The target is the tRNA threonylcarbamoyladenosine biosynthesis protein TsaE from a Rhodospirillaceae bacterium.

Target sequence: MEFIECRCTLRDAAATAAAAAVLAKLSQPGDIFCLLGDLGAGKTTFARGFLRALAVEEEIPSPTFNLVLTYDTARGTVWHFDLYRLNAPDEVIELDMEDAFADGICLIEWPDRLGPWLPENRIEIRLSDSDDGASGNMGRELLLRAIGTDAERWRTPW

Starting minibinder sequence: GRKRRIRAVFRVGRAIMDAARESKEGGRDLEELLEVAILKELASMEREDIEAVLKMVEAHVEYERREGNEEMLRVYAISAEIVRKYLGL

Folding the sequences together gives this model.
């Protein structure tokens, strides 16, 4: 599997939002961002930073109960999914995911819940703890993996 | 292109789920319902799109096998055979 990897260190939640803002300004319809990481890893902080960078000014709630919320932006409609509560992959047929994948910009929390519906062309954003060992730094690390035919767009986002 | 393949994959996925539901609720022959539904969708598709459909159906076979869901495994296994046959595989 061919992919592009890029890594950055995140000192705090503001840094997570700032990294998301950079990626948001490079985004276009058809981009599918898969947000990976343990509970509390900063996935929702990333999603909010992404949306704020695209001038979304309203409240950005977690879509945990609705599974999906949408936002119109100058770059296109952004679909924010939180699939934590998805019971089976085939339920995505009822979520307008076809339209989201075809025409939208997607932010997908808990993308492994998609199972066989996981798109082959995607941008994986993995948020994990960073340990520099010497200082006891509690920062985070962001690993971007762009997978698929347009991966080259993401070679040096920062 | 990419949008057409996405739409093809979801169109066939929806057809499979509808056929499976109809078989379960109506007691009709699952294999016959799947064949009619899938072939109807494939007839208007380019080979590249049908290959994307096969990849999706085969991924579902592996998923349902891993999850131990015998009912849906049977649905997707029959579906995979139908699509393979259409492609001449």
């Amino acid at each position: 599997m061919e992919f592009i990897e890029c890594r950055c260190t995140l000192r705090d939640a503001a840094a997570t939002a700032a990294a998301a803002a950079v990626l948001a300004k490079l985004s276009q319809p058809g981009d599918i961002f898969c947000l990976l990481g343990d509970l509390g890893a900063g996935k929702t902080t990333f999603a909010r930073g992404f949306l704020r960078a695209l001038a979304v000014e309203e409240e950005i709630p977690s879509p945990t109960f609705n599974l999906v919320l949408t936002y119109d932006t100058a770059r296109g409609t952004v679909w924010h999914f939180d699939l934590y509560r998805l019971n089976a992959p085939d339920e995505v047929i009822e979520l307008d995911m076809e339209d989201a994948f075809a025409d939208g910009i997607c932010l997908i929390e808990w993308p492994d819940r998609l199972g066989p519906w996981l798109p082959e062309n995607r941008i994986e954003i993995r948020l994990s703890d960073s340990d520099d060992g010497a200082s006891g730094n509690m920062g985070r690390e962001l690993l971007l993996r762009a997978i698929g035919t347009d991966a080259e767009r993401w070679r040096t986002p920062w | 292109g990419r949008k057409r393949r996405i739409r093809a994959v979801f169109r066939v996925g929806r057809a499979i789920m509808d056929a499976a539901r109809e078989s379960k609720e109506g007691g009709r022959d699952l294999e016959e319902l799947l064949e009619v539904a899938i072939l109807k969708e494939l007839a208007s598709m380019e080979r590249e799109d049908i290959e994307a459909v096969l990849k999706m159906v085969e991924a579902h076979v592996e998923y349902e096998r891993r999850e131990g869901n015998e009912e849906m495994l049977r649905v997707y296994a029959i579906s995979a055979e139908i699509v393979r046959k259409y492609l001449g595989l």

All structures and binding effects described here, however plausible, are computed predictions rather than measurements.

## Variant 1: V9A

The mutation V9A, in helix 1, leaves the prediction essentially unchanged from the starting design, which remains the template. Val9 rests against the target's Trp117, whereas the shorter alanine only grazes the ring. This particular hydrophobic contact appears to contribute little.

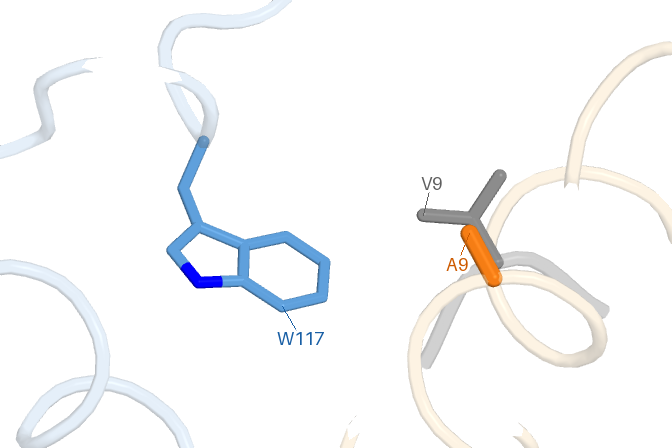
V9A beside the target's Trp117, with the old side chain in gray, the new one in orange and the target residue in blue. Dashes in these pictures mark polar contacts in a single prediction; only those that persist from model to model count as bonds in the text.

## Variant 2: R2Y

R2Y, at the start of helix 1, is disfavored by the calculation. Arg2 lies against the target's Gly30 and hydrogen-bonds to the backbone of Phe101 and Ala102. Tyrosine instead packs against the target's Asn121 and bonds to its backbone, apparently a poor exchange for the flexible, donor-rich arginine. Arg2 stays.

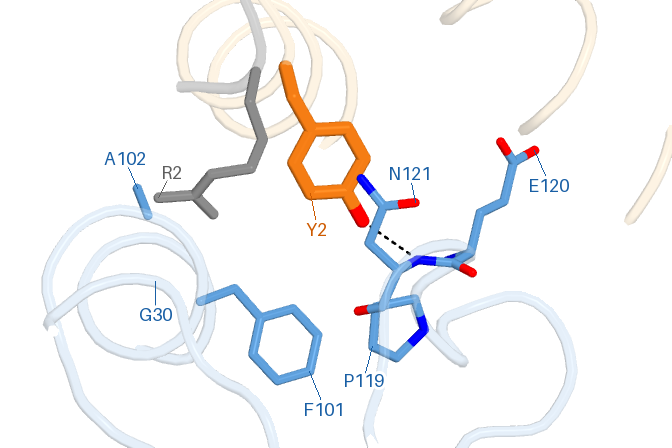
R2Y with the target's Gly30, Phe101, Ala102 and Asn121.

## Variant 3: M17R

Farther along helix 1, M17R brings neither a predicted gain nor a loss, and is not adopted. Methionine touches the target's Asp90, while arginine lies along Ile93 and forms a salt bridge with Glu94. Elsewhere, binder Phe10 reaches target Val92, and target Asp90 loses both a repulsive approach from binder Glu64 and a hydrogen bond from binder Tyr76. These changes may cancel.

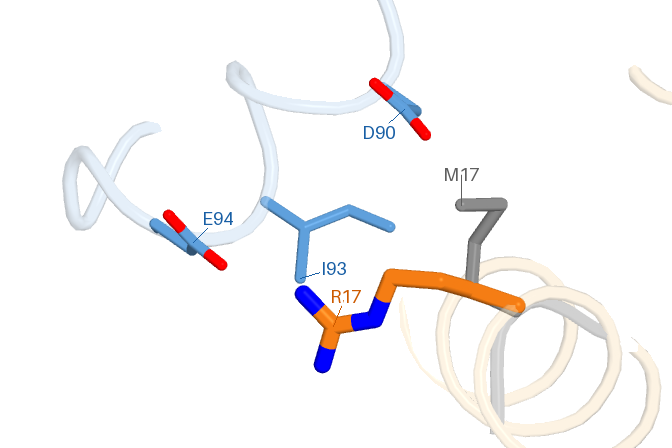
M17R with the target's Asp90, Ile93 and Glu94.

## Variant 4: K3W

With K3W in helix 1, the modelled interface deteriorates sharply. Both side chains touch the target's Ala102, but tryptophan cannot replace the lysine's salt bridge to Asp103. The binder's Arg2 also loses its hydrogen bonds to the target backbone, and its Ile6 parts from target Ala102. The bulky indole probably unsettles this end of the helix as well as removing a charge. The template keeps Lys3.

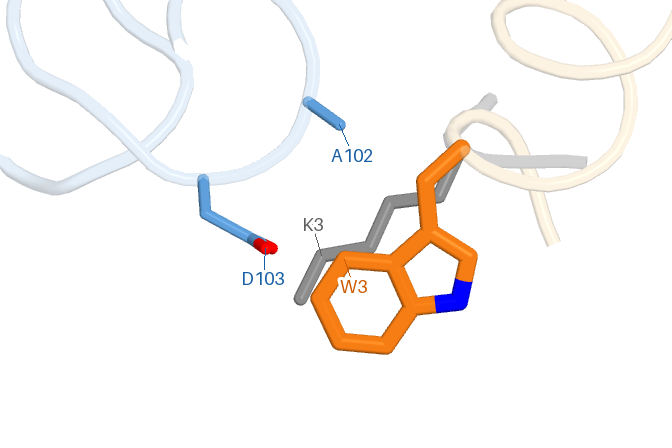
K3W beside the target's Ala102 and Asp103.

## Variant 5: F10P

F10P, within helix 1, produces a large predicted loss and is discarded. Phe10 sits among the target's Met97, Glu98, Phe101 and Trp117, and proline keeps all of these but Phe101. The binder's Arg7 gains contact with target Ala102 and its Arg14 bonds to the backbone of target Ile93, but its Arg2 lets go of the target. Proline lacks the amide hydrogen needed for helical bonding, so distortion may compound the loss of the aromatic ring.

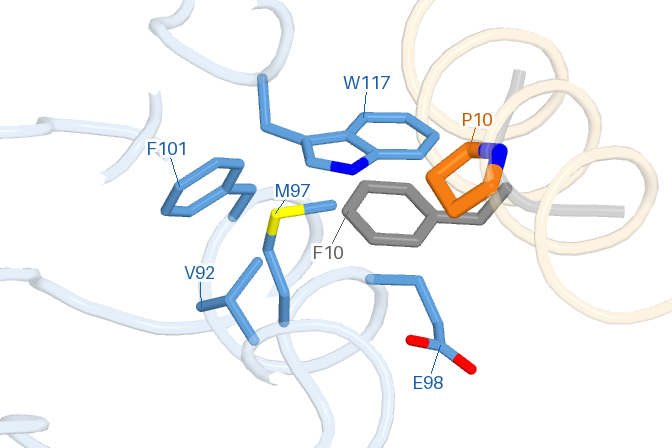
F10P among the target's Val92, Met97, Glu98, Phe101 and Trp117.

## Variant 6: F10I

The calculation disfavors F10I, so the template is unchanged. Isoleucine still meets the target's Met97 and Glu98 but no longer reaches Phe101 or Trp117, and the hydrogen bond from binder His60 to Trp117 disappears. An aliphatic side chain seems to be only a partial substitute for a ring that extends to the target's aromatic residues.

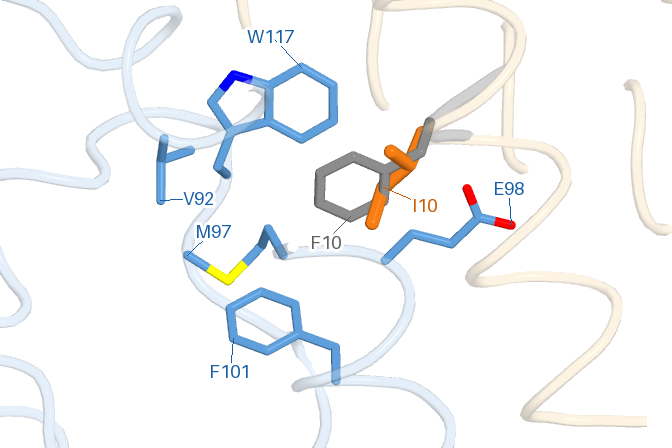
F10I with the target's Val92, Met97, Glu98, Phe101 and Trp117.

## Variant 7: Y63G

In helix 3, Y63G gives a predicted loss and is set aside. Tyr63 covers the target's Pro89, Gly115 and Pro116, whose proline rings and exposed backbone suit a flat aromatic partner. Glycine makes no lasting contact, and binder His60 loses its hydrogen bond to target Trp117. Lost packing is the likely cause, perhaps aggravated by glycine's low helix propensity.

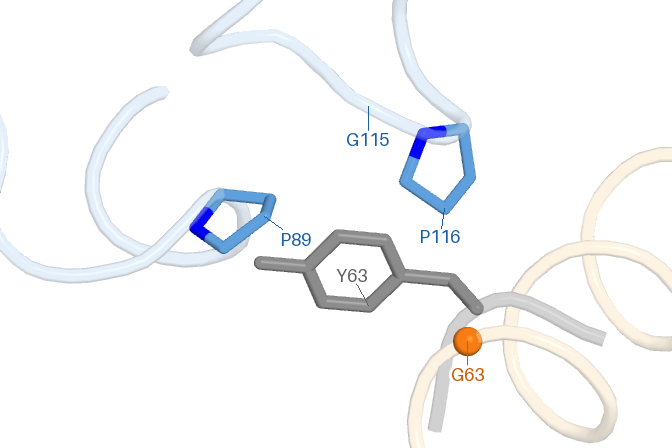
Y63G opposite the target's Pro89, Gly115 and Pro116.

## Variant 8: F10N

The helix 1 mutation F10N is strongly disfavored by the calculation, and Phe10 is retained. The binder cannot be placed reliably on the target, so there are no new contacts to interpret. A small polar amide is presumably ill suited to the largely nonpolar site formed by the target's Met97, Phe101 and Trp117.

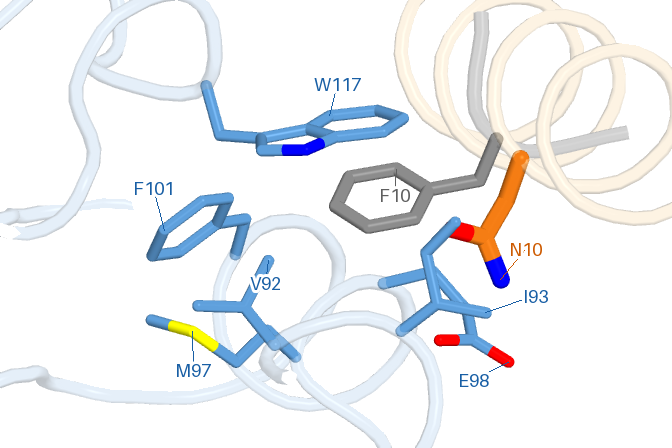
F10N with target residues including Met97, Glu98, Phe101 and Trp117.

## Variant 9: R7M

The modelled interface holds level with R7M in helix 1, and the template stands. Methionine preserves the arginine's packing against the target's Glu98 but gives up its salt bridges to Glu98, Asp99 and Asp103. Meanwhile, binder Arg2 bonds to the backbone of target Gly30, and binder Ile6 meets Glu98. Either these additions compensate, or the ion pairs are worth little in competition with water.

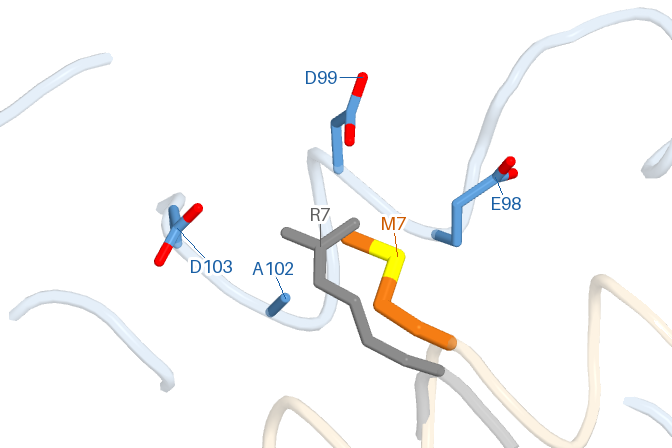
R7M with the target's Glu98, Asp99, Ala102 and Asp103.

## Variant 10: G68E

G68E, in a binder loop, makes no appreciable difference to the prediction and is not carried forward. Neither glycine nor glutamate holds any persistent contact with the target, so the added charge is probably too remote to matter.

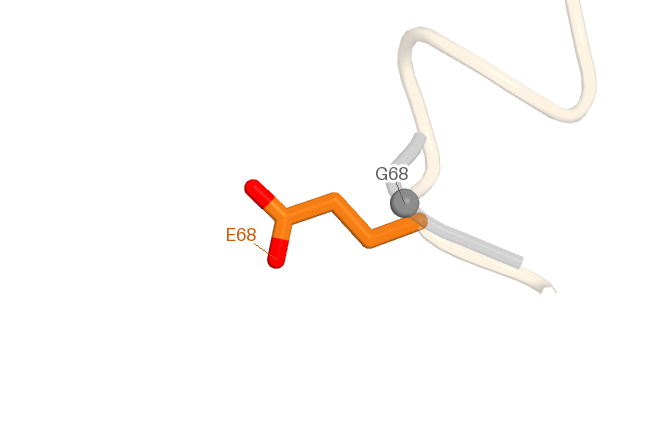
G68E, with no target residue near enough to be drawn.

## Variant 11: M17Q

The calculation is indifferent to M17Q in helix 1, and methionine stays. Glutamine maintains the contact with the target's Asp90, adds a hydrogen bond to it and also touches Ile93. As with arginine at this position, the new polar interaction may do little more than repay the cost of displacing water.

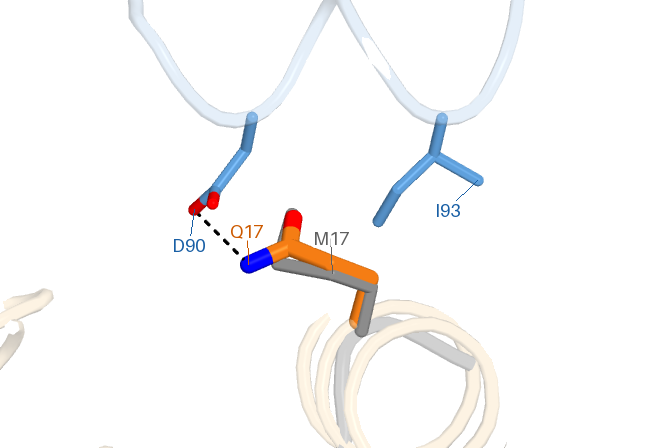
M17Q beside the target's Asp90 and Ile93.

## Variant 12: F10R

A large predicted loss follows F10R, which is rejected. No dependable bound arrangement emerges, so the explanation rests on chemistry alone. Although the target's Asp96, Glu98 and Asp99 are nearby, the phenyl ring's own site is mostly hydrophobic, and burying a charge there is likely to be costly.

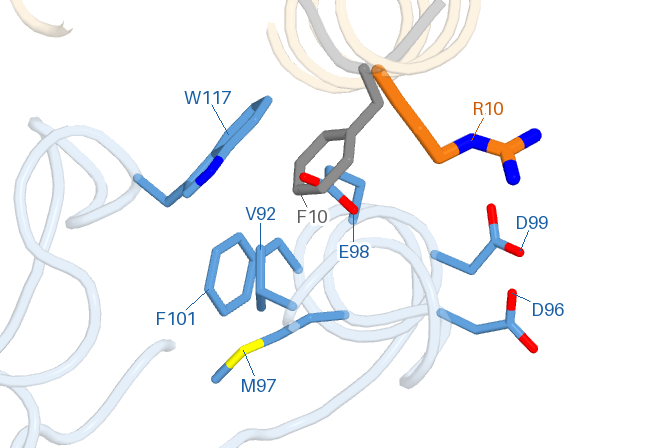
F10R with target residues including Asp96, Met97, Glu98, Asp99, Phe101 and Trp117.

## Variant 13: H60R

When H60R is introduced into helix 3, the modelled interface deteriorates markedly. His60 fits against the target's Pro116 and Trp117 and hydrogen-bonds to the latter. Arginine keeps Pro116 and forms a salt bridge with target Asp90, but leaves Trp117, as does the binder's Met56. The ion pair apparently cannot make up for lost packing around the indole. His60 remains.

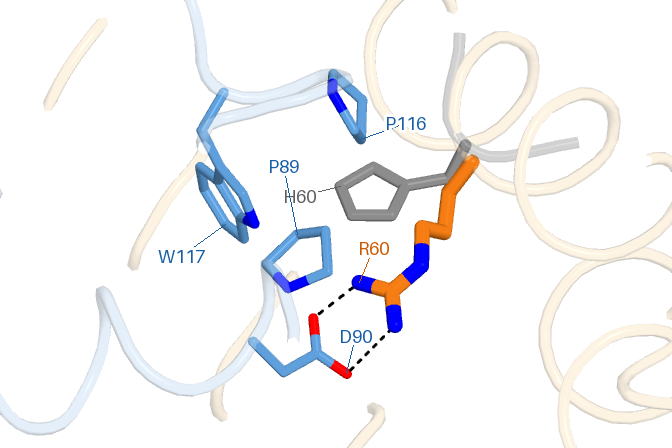
H60R among the target's Pro89, Asp90, Pro116 and Trp117.

## Variant 14: M56Q

M56Q, in helix 3, is favored by the calculation, and this variant becomes the template. Like methionine, glutamine lies against the target's Trp117, but its amide also hydrogen-bonds to the backbone of Pro116. That bond plausibly outweighs what is lost, namely the contact of binder Ala59 with Pro116 and the hydrogen bond of binder His60 to Trp117. The result also suggests that losing the His60 bond does not by itself explain the earlier losses.

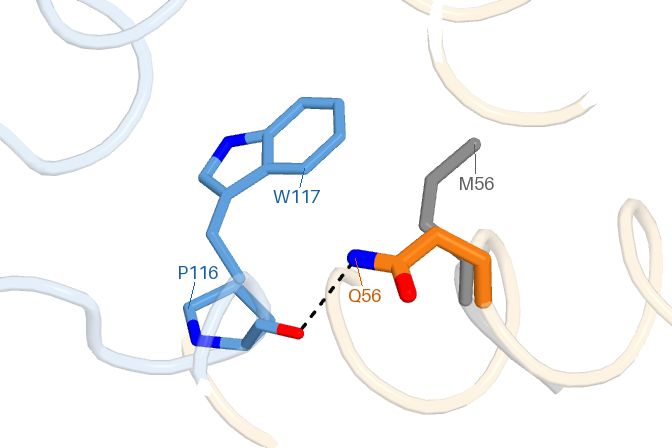
M56Q beside the target's Pro116 and Trp117.

## Variant 15: R11K

On the template carrying Gln56, R11K is neutral in the calculation and is not kept. Neither side chain engages the target steadily from this helix 1 position, and the exchange preserves the positive charge, which is consistent with the lack of effect.

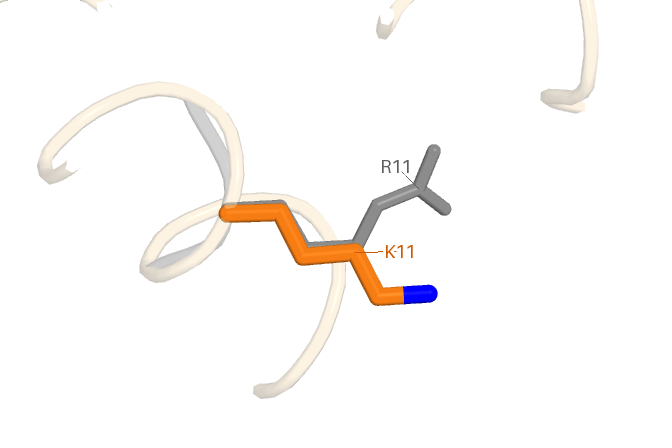
R11K, with no target residue close enough to appear.

## Variant 16: G13V

With G13V in helix 1, the modelled interface improves, and the mutation joins M56Q in the template. Gly13 only brushes the target's Ile93 and Trp117, whereas valine packs against the indole. In addition, binder Phe10 gains contact with Ile93 and binder His60 hydrogen-bonds to target Asp90. Valine probably fills space that glycine leaves empty, and may also make the helix less flexible.

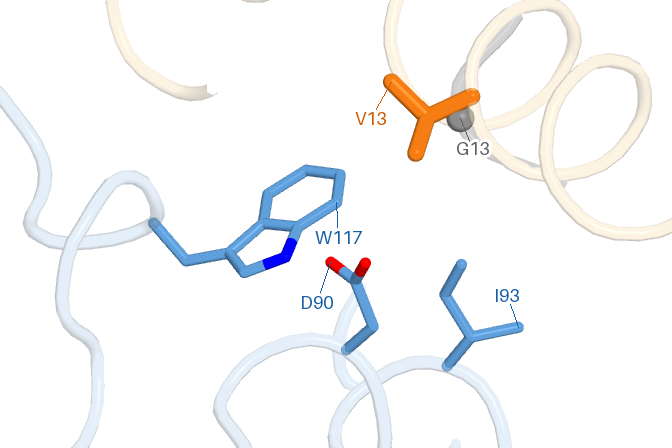
G13V with the target's Asp90, Ile93 and Trp117.

## The resulting design

The best design combines M56Q and G13V and represents a large predicted gain over the start. In its confidently modelled interface, the contact of binder Ala59 with target Pro116 and the hydrogen bond of binder His60 to target Trp117 are present again.

Final sequence: GRKRRIRAVFRVVRAIMDAARESKEGGRDLEELLEVAILKELASMEREDIEAVLKQVEAHVEYERREGNEEMLRVYAISAEIVRKYLGL

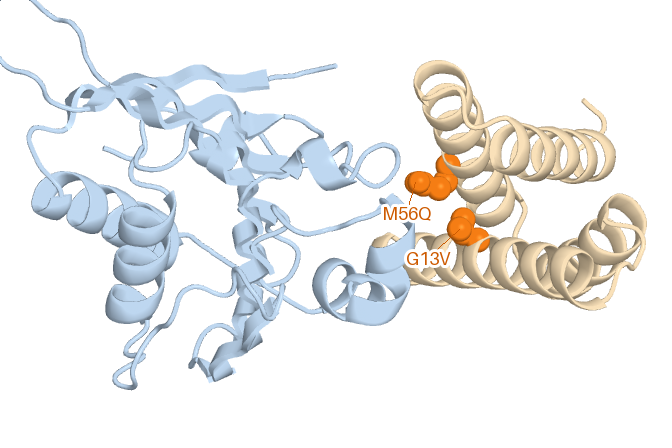
The final complex, with the target in pale blue, the binder in pale orange and the side chains introduced by G13V and M56Q as orange spheres.

## What TsaE asks of a binder

The predictions favor close packing around the target's Trp117 and the neighboring Met97 and Phe101. On the binder, phenylalanine at position 10 is preferred to every replacement tried. Valine is favored over glycine at 13, glutamine at 56 combines packing with a bond to the target backbone, and histidine at 60 fits against both Pro116 and Trp117 of the target. Around this core, the predictions support the binder's aromatic Tyr63 over the target's prolines, its Arg2 bonding to the backbone of target Phe101 and Ala102, and its Lys3 pairing with target Asp103.

Binder positions 7, 9, 11, 17 and 68 tolerate the substitutions tried, without predicted benefit. The calculation argues against bulky aromatics at 2 and 3, removal of the side chain at 63, arginine at 60, and proline or a polar or charged residue at 10, where even isoleucine falls short. An added polar interaction is no guarantee of a predicted gain, and seems a poor bargain when it costs packing against the target's Trp117.